Antibody substitutions against a UPF0102 protein

The target is UPF0102 protein KDF58_08160 from Alphaproteobacteria: MAKQSKKKAYKLGHYAEFFATLILRLKGYSIVARRYKTKVGEIDIIARKGALTIFCEVKARDDYSKAAYSLSQKQINRINRAAEYYMAHLKSGPDHNNFENNLYRCDMILIIPWRWPVHIKNAW

The starting antibody Fv, with its heavy and light chains each numbered sequentially, is: VH: EVQLVESGGGLVQPKGSLKLSCATSGFTFSEYNMHWVRQAPGKDLEWVARIMTESVGYATYYAASVKDRITISRDDSQSMLYLEMNSLRSEDTAMYYCVRTLLPGFSSGLAFWGQGTTLTVSS VL: EIQMTQTTSSLSASLGDRVTISCRASQDIYNFLNWYQQQPDGAVKLLIYYASYLRSGVPSRFSGSGSGTDYSLTITNLEQEDIATYFCQQNYNFPLTFGGGTKLEIK

Here is the predicted structure of the unmutated complex.
């Protein structure tokens, strides 16, 4: 379980970002950033479709369960800080200094072997 | 127009229980994390609890001062937020506010507040 | 948990004045700082988020500034409606925490 599962999870994690970006592109999103790192946190994928910007966490798991896609409060804090940092430092658009006028959502993409990826909208 | 209306406050005895309610309208309730914030007479605002959406199993987080005595819950079909309080103490005497965040999916920017409902624990 | 301190509990000022309300965090909060106005009847409004972003519908005479541990709310051209208590609040970490408030009175 320990060593074998860790290597399997690493392989799933390596492919998971690829499949997540693929699924998002198939749904009409453009990828704004991958592995967006800031001094206050990080986001796996930032993507945009029309006026909507999504902040995505990617999880590679062996099965679909609530435990497989649960986030700790510490993880949520880091993602949300990075998202708010992104919004505050956005240089595109004519009214970039007004968070309220832009549409944002926090999503999760769950990658499970031999199953179609699960896109959980509004995941936190 | 976003509306949040708290109810269920009143006078209770120490060690008693009470369930506060918040009726919401004007937004898609099921998409937002929801909060309770309280203020004792003449004191600071104190964050109490947060509940997340169905997509993460309605995950909850509580202030240390109320942990194990208070349960936050929601009914998305009725657009209702609840706060169940047990083993009440005099320090729980406060105005209780139902609060929605500025953006969906975030637990920050407490943008919409109800008028509050008062809980008084007799001494 | 993060402690938020507003050392000034009350201020008196005249209509038309400029006032500054200070807030200090017990640690760096990287601009994850909000300002709220509480009216005498208890109604609460979000004024400023992320240290300096003005919420839609809030008059431009309100502004926020600061970084690190030190933050300020500035109100210019004070009006009668500005009689209220002002709270800072951090959203860097849970639990969310508020400052003690600064009550503004107009002479």
């Amino acid at each position: 379980m320990a060593k074998q599962s860790k290597k399997k999870a690493y392989k799933l994690g390596h492919y998971a970002e690829f499949f997540a970006t693929l699924i998002l592109r198939l749904k009409g999103y453009s990828i704004v950033a991958r592995r967006y790192k800031t001094k206050v946190g990080e986001i796996d994928i930032i993507a945009r479709k029309g006026a909507l910007t999504i902040f995505c966490e990617v999880k590679a798991r062996d099965d679909y369960s609530k435990a497989a896609y649960s986030l700790s409060q510490k993880q949520i804090n880091r993602i949300n800080r990075a998202a708010e940092y992104y919004m505050a430092h956005l240089k595109s658009g004519p009214d970039h200094n007004n968070f309220e006028n832009n549409l944002y959502r926090c999503d999760m993409i769950l990658i499970i072997p031999w199953r179609w990826p699960v896109h959980i909208k509004n995941a936190w | 127009e976003v509306q949040l209306v708290e109810s269920g406050g009143g006078l209770v005895q120490p060690k008693g229980s009470l369930k506060l309610s918040c009726a919401t309208s004007g937004f898609t309730f099921s998409e937002y994390n929801m909060h309770w914030v309280r203020q004792a007479p003449g004191k600071d605002l104190e964050w109490v609890a947060r509940i997340m959406t169905e997509s993460v199993g309605y995950a909850t987080y509580y202030a240390a001062s109320v942990k194990d005595r208070i349960t936050i819950s929601r009914d998305d079909s009725q657009s209702m937020l609840y706060l169940e309080m047990n083993s009440l103490r005099s320090e729980d005497t406060a105005m209780y506010y139902c609060v929605r965040t500025l953006l969906p999916g975030f637990s920050s920017g407490l943008a919409f507040w109800g008028q509050g409902t008062t809980l008084t624990v007799s001494s | 948990e993060i402690q938020m301190t507003q050392t000034t509990s009350s201020l008196s000022a005249s209509l038309g004045d400029r006032v500054t309300i200070s807030c200090r965090a017990s640690q760096d909060i990287y601009n994850f700082l909000n300002w709220y106005q509480q009216q005498p009847d208890g109604a609460v409004k979000l004024l400023i988020y992320y240290a300096s972003y003005l919420r839609s519908g809030v008059p431009s005479r309100f502004s926020g500034s600061g970084s690190g541990t030190d933050y300020s709310l500035t109100i210019t051209n004070l009006e009668q409606e500005d009689i209220a208590t002002y709270f800072c609040q951090q959203n860097y970490n849970f639990p969310l925490t508020f400052g003690g408030g600064t009550k503004l009175e107009i002479k």

All structures and outcomes here are computed predictions, and none has been tested experimentally.

Problem. What happens when the starting design takes heavy Phe106Val in CDR-H3 and light Tyr49Ile in the framework?

Solution. The pair is predicted to destabilize the complex severely, leaving no reliable pose. Heavy Phe106 originally nestles among target Phe55, Asn80, Ala83, Glu84, Met87 and Cys106, a pocket valine is probably too small to fill. Light Tyr49 also loses the hydroxyl that can bond to the backbone of target Phe99, so either substitution could contribute.

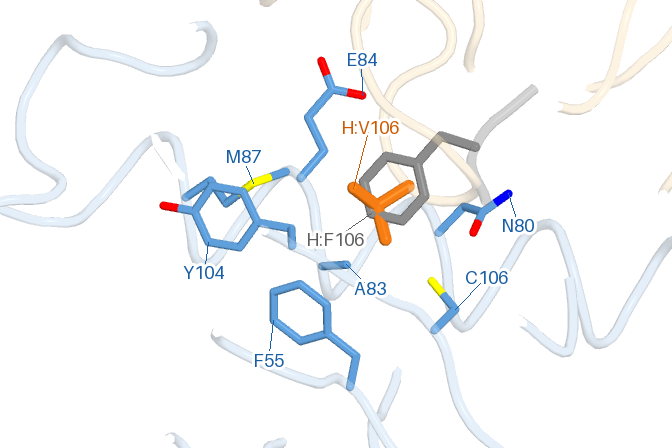
Heavy Phe106Val near target Phe55, Met87 and Cys106, with the old side chain gray, the new one orange and target residues blue. In every panel, a dashed line is a polar contact in that particular model; the text counts only contacts that most of the models share.

Problem. How does the starting design fare with heavy Asn33Ala in CDR-H1 and light Tyr53Asn in CDR-L2?

Solution. It scores far below the original, and its placement becomes uncertain. Heavy Asn33 only grazes target Trp124, whereas light Tyr53 hydrogen-bonds to the backbone of target Ala88 and lies against Ala88, Asn97 and Phe99. Losing that ring seems the likelier cause.

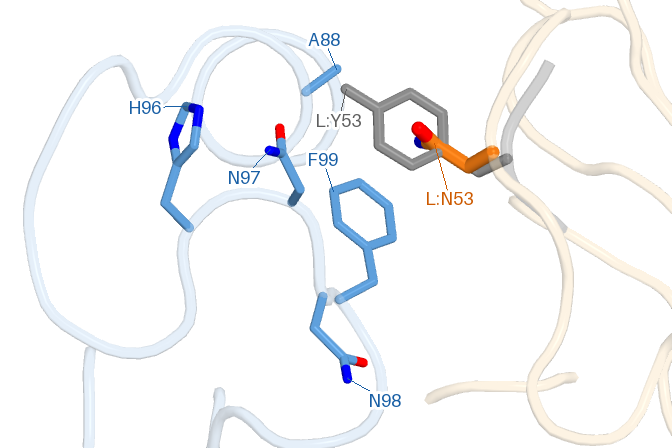
Light Tyr53Asn with target Ala88, Asn97 and Phe99.

Problem. What do two arginines do, heavy Gly105Arg in CDR-H3 and light Tyr92Arg in CDR-L3?

Solution. They are predicted to impair binding greatly. Heavy Arg105 gains a backbone hydrogen bond to target Asn80 and packs against Trp124. Light Arg92, however, replaces a ring resting on target Arg81 with a positive charge beside it, and light Asn93 loses its bond to that arginine. Repulsion plausibly outweighs the gains.

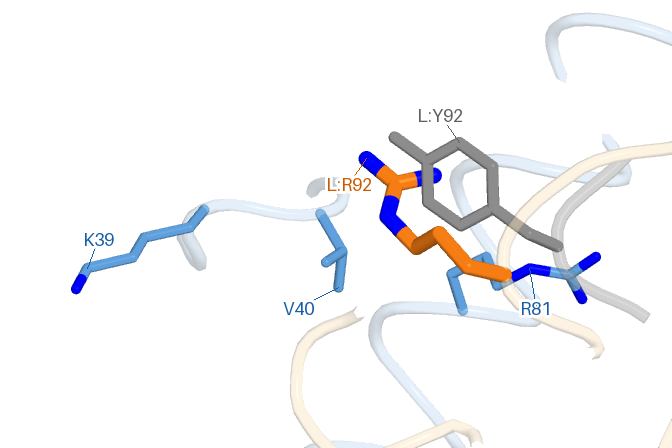
Light Tyr92Arg with target Lys39, Val40 and Arg81.

Problem. What follows from heavy Arg50Phe and heavy Gly57Asn, both in CDR-H2?

Solution. This step scores above the starting design, and both substitutions are kept. Heavy position 50 gives up its hydrogen bond to target Gln73, and heavy Asn57 only brushes target Lys66, so direct contacts explain little. Heavy Ser55 gains packing and a hydrogen bond at target Ala123, which suggests the loop settles differently.

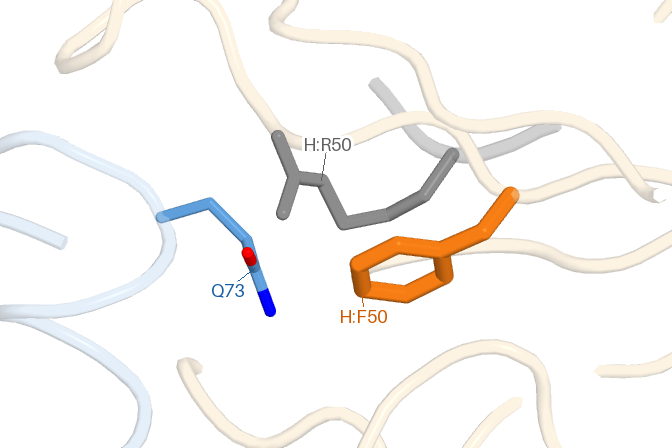
Heavy Arg50Phe with target Gln73.

Problem. How does the best design so far respond to heavy Ser108Glu in CDR-H3 and light Arg55Lys in CDR-L2?

Solution. Predicted binding is greatly impaired, with no dependable pose. Heavy Ser108 hydrogen-bonds to target Glu84, where glutamate would bring both extra bulk and a like charge. Light Arg55 forms a salt bridge with target Glu100, which the shorter lysine might reproduce less well.

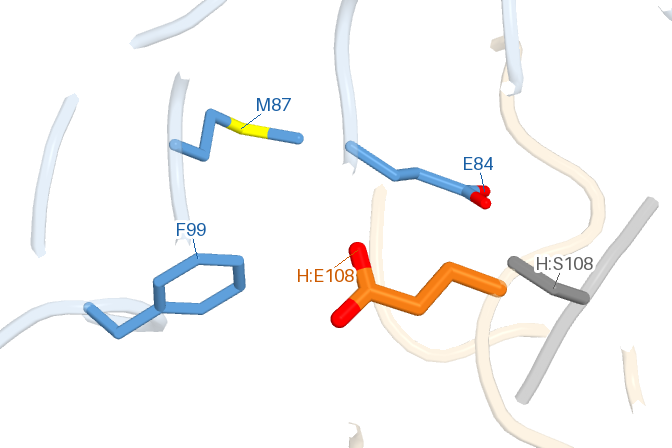
Heavy Ser108Glu with target Glu84, Met87 and Phe99.

Problem. What is the effect of heavy Val56Trp in CDR-H2 with heavy Leu103Ile in CDR-H3?

Solution. The variant scores far below the best design so far and has no convincing placement. Heavy Val56 sits against target Ile76 and Trp124, where an indole may be too bulky. Heavy Leu103 meets target Met87, and isoleucine, branching nearer the backbone, could alter that fit.

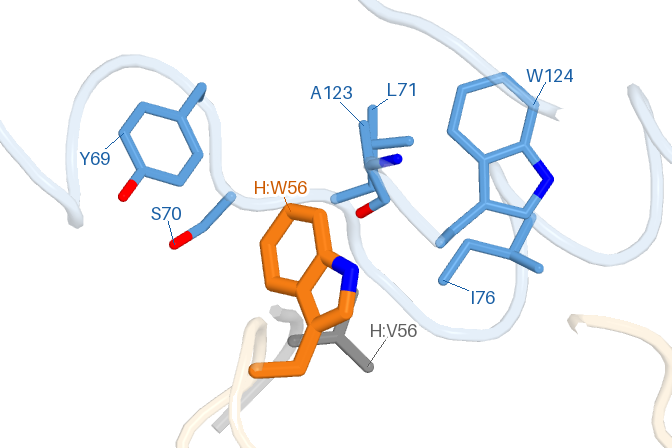
Heavy Val56Trp laid onto the earlier design's pose, with target Leu71, Ile76 and Trp124.

Problem. What about heavy Ser108Lys together with light Phe94His in CDR-L3?

Solution. The complex is predicted to be strongly destabilized, and no trustworthy pose emerges. Lysine could in principle pair with target Glu84, but both charges have now fared badly in place of heavy Ser108, hinting at limited room. Light His94 also puts a smaller, more polar ring where phenylalanine rests on target Asn77.

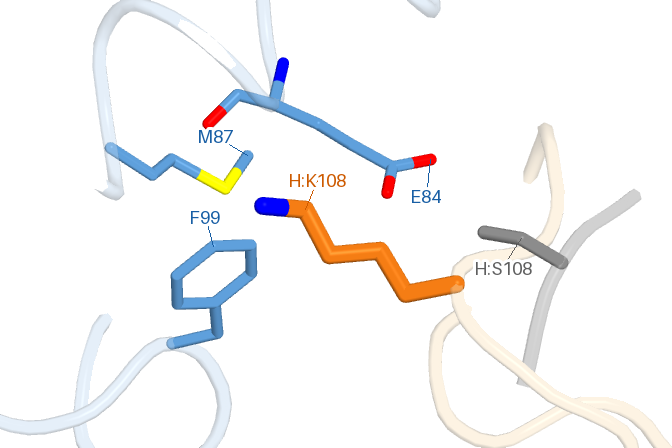
Heavy Ser108Lys laid onto the earlier design's pose, with target Glu84, Met87 and Phe99.

Problem. How do heavy Val56Ile and light Phe94Tyr compare with the best design so far?

Solution. Together they are predicted to improve binding, and both carry forward. Heavy Ile56 packs against target Ser70 and Leu71, where valine met Ile76 and Trp124. Light Tyr94 holds target Asn77 and also reaches Gln73. Each adds a single carbon or oxygen, apparently enough to extend the fit without crowding it.

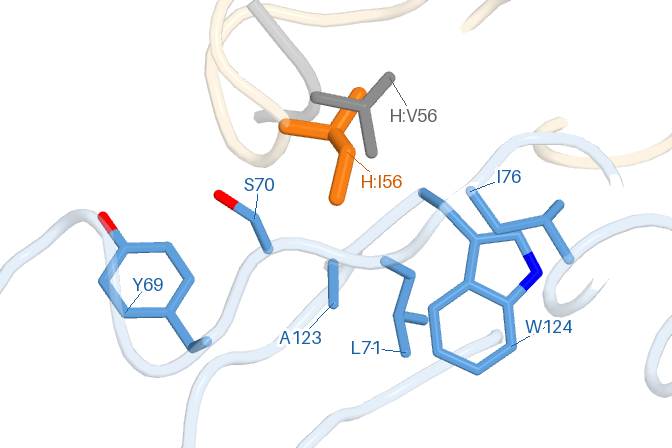
Heavy Val56Ile with target Ser70, Leu71, Ile76 and Trp124.

Problem. What results from trimming two side chains, through heavy Ser55Gly in CDR-H2 and heavy Leu103Ala?

Solution. The design scores below the best so far. Heavy Gly55 loses serine's hydrogen bond to the backbone of target Asn122 and its packing on Ala123, and may loosen the loop. Heavy Ala103 touches target Tyr104 but gives up Met87 and Phe99, while heavy Phe106 also leaves Met87. Poorer hydrophobic cover probably contributes.

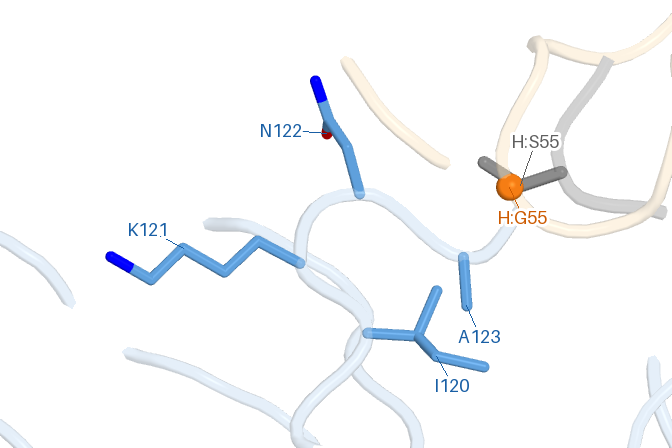
Heavy Ser55Gly with target Asn122 and Ala123.

Problem. How does heavy Pro104Thr in CDR-H3 fare alongside light Tyr53Arg?

Solution. A large destabilization is predicted. Light Arg53 preserves the hydrogen bond and packing at target Ala88 but loses Asn97 and Phe99, suggesting that the bond alone cannot replace the ring. Heavy position 104 makes only glancing contacts either way, though removing proline could relax its loop.

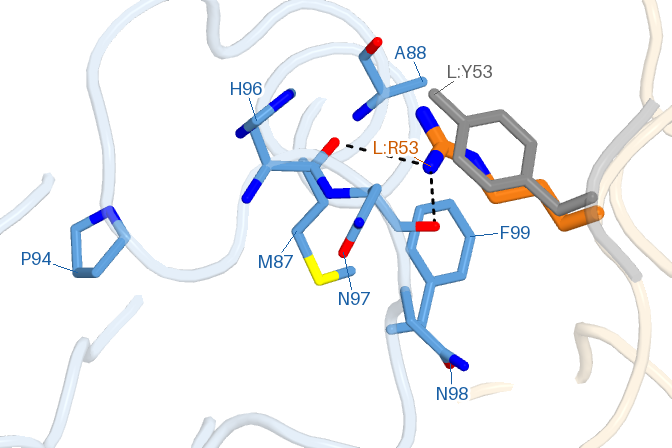
Light Tyr53Arg with target Ala88, Asn97 and Phe99.

Problem. What happens with heavy Met52Asp and the reversion heavy Asn57Gly, both in CDR-H2?

Solution. The pair is predicted to impair binding. Heavy Met52 lies against target Ile76, which aspartate scarcely reaches, and a carboxylate is a poor partner for that hydrocarbon side chain. Heavy Gly57 loses a faint contact with target Lys66, and light Tyr94 slips off target Asn77.

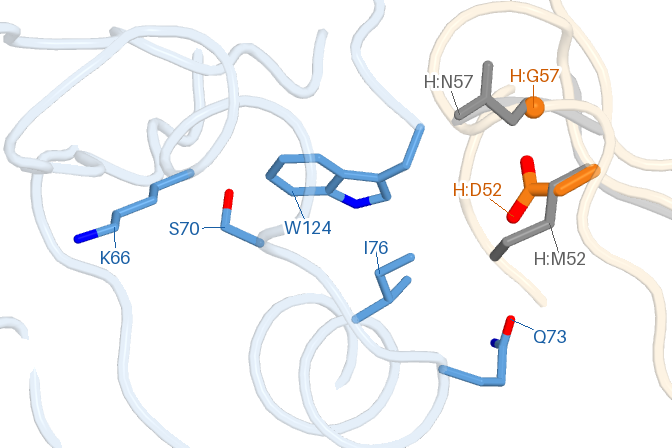
Heavy Met52Asp and heavy Asn57Gly with target Lys66, Ile76 and Trp124.

Problem. What do heavy Ser55Pro and light Tyr49Asn do to the best design so far?

Solution. They are predicted to stabilize the complex, and both are retained. Heavy Pro55 and light Asn49 give up hydrogen bonds to the backbones of target Asn122 and Phe99, respectively, but still pack on Ala123 and Phe99. Elsewhere, light Asn91 regains a bond to target Glu84, and heavy Leu103 meets target Tyr104. Proline may help by stiffening CDR-H2, although its effect is not isolated.

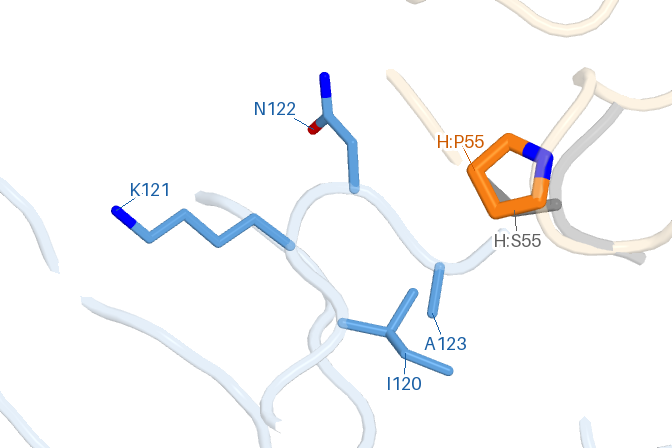
Heavy Ser55Pro with target Asn122 and Ala123.

Problem. What comes of heavy Ser108His with light Tyr50Phe in CDR-L2?

Solution. This step scores far below the best design so far. Heavy His108 bonds to target Glu84 and touches Asn80, but heavy Gly105 loses its backbone bond to Asn80, and heavy Leu102 and Ile56 lose packing, perhaps displaced by the added bulk. Light Phe50 keeps target Ala88 while trading Phe99 for Glu84.

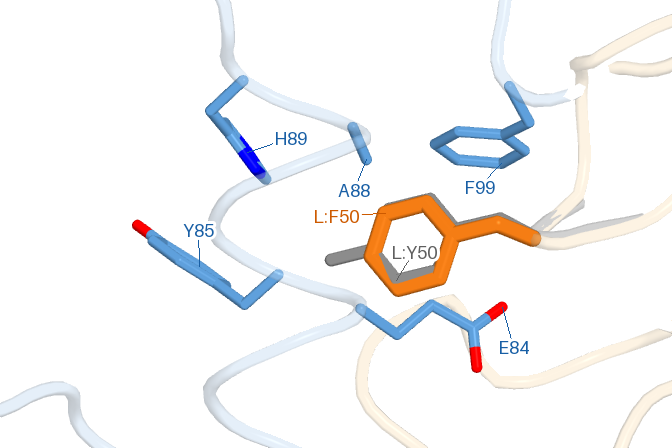
Light Tyr50Phe with target Glu84, Ala88 and Phe99.

Problem. How does light Tyr53Arg fare when its partner is heavy Pro55Lys?

Solution. The combination is predicted to destabilize the complex. Heavy Lys55 adds a hydrogen bond to the backbone of target Lys121, but lacks proline's rigidity. Light Arg53 again holds target Ala88 and releases Phe99. Light Tyr50 leaves Phe99 too, and light Leu54 and Ser56 lose bonds to target Asn97 and Glu100, as though the tyrosine anchors all of CDR-L2.

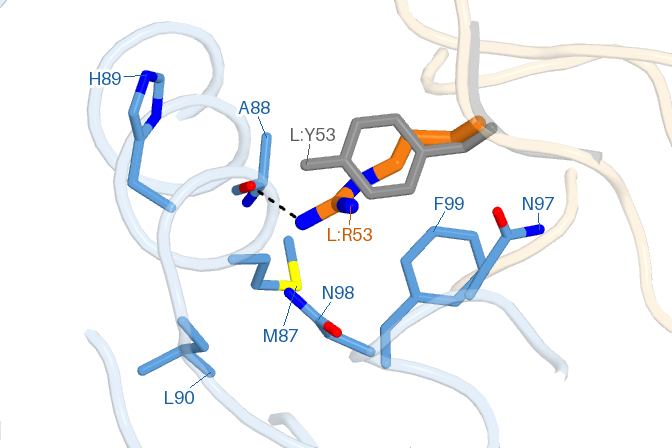
Light Tyr53Arg with target Ala88, Asn97 and Phe99.

Problem. What is the effect of light Tyr53Ser with light Asn93Thr in CDR-L3?

Solution. Binding is predicted to be much impaired. Light Ser53 makes no lasting contact, and the same neighboring CDR-L2 contacts disappear as in the previous step. Light Thr93 only skims target Asn77 and Arg81, probably lacking the reach of the asparagine that hydrogen-bonds to both.

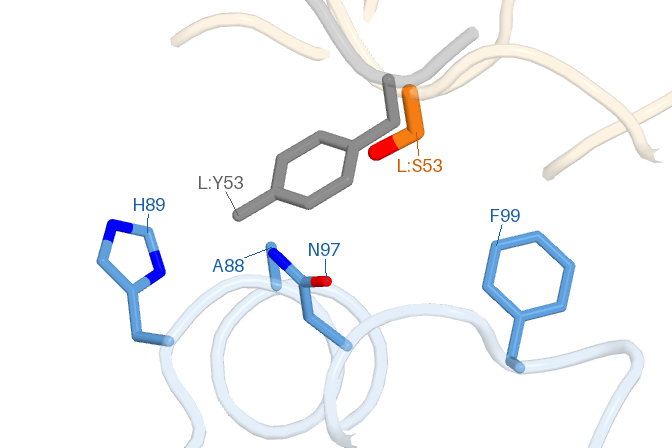
Light Tyr53Ser with target Ala88, Asn97 and Phe99.

Problem. What happens with heavy Phe50Tyr and light Arg55Glu?

Solution. The result scores far below the best design so far. Either ring at heavy position 50 merely grazes target Gln73. Light Glu55 loses the salt bridge with target Glu100 and probably repels it. Heavy Leu102 also leaves Glu100, and light Asn49 and Tyr50 leave target Phe99, making the charge reversal the likelier cause.

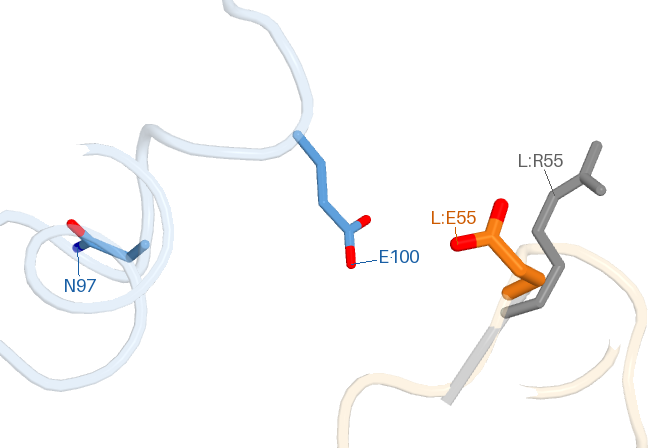
Light Arg55Glu with target Asn97 and Glu100.

The best design overall carries heavy Arg50Phe, Ser55Pro, Val56Ile and Gly57Asn with light Tyr49Asn and Phe94Tyr. It scores far above the start and has a confidently predicted interface. Its sequence is: VH: EVQLVESGGGLVQPKGSLKLSCATSGFTFSEYNMHWVRQAPGKDLEWVAFIMTEPINYATYYAASVKDRITISRDDSQSMLYLEMNSLRSEDTAMYYCVRTLLPGFSSGLAFWGQGTTLTVSS VL: EIQMTQTTSSLSASLGDRVTISCRASQDIYNFLNWYQQQPDGAVKLLINYASYLRSGVPSRFSGSGSGTDYSLTITNLEQEDIATYFCQQNYNYPLTFGGGTKLEIK

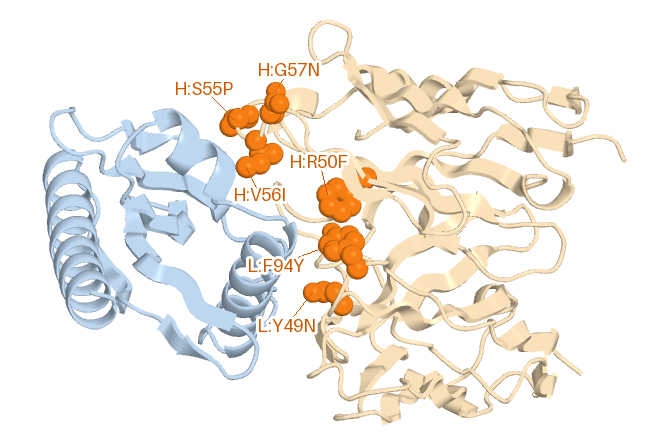
The whole final complex, with the target pale blue, the binder pale orange and side chains that differ from the start as orange spheres.

Because substitutions come in pairs, the preferences at single positions are inferences. The predictions favor a large aromatic at heavy 106, filling the pocket around target Phe55, Met87 and Cys106, supported by leucine at heavy 103 and a small serine at heavy 108 beside target Glu84. In CDR-H2, they favor methionine at heavy 52 and isoleucine at heavy 56 against target Ile76 and Leu71, with proline at heavy 55 on target Ala123.

On the light chain, the predictions favor tyrosines at 50 and 53 over target Ala88 and Phe99, and arginine at 55 opposite target Glu100. Tyrosines at light 92 and 94, flanking a hydrogen-bonding asparagine at light 93, suit target Gln73, Asn77 and Arg81.

They disfavor like charges beside target Arg81, Glu84 or Glu100, bulk at heavy 108, tryptophan at heavy 56, and giving up the ring at light 53 or hydrophobic packing elsewhere, even when a hydrogen bond is kept or gained.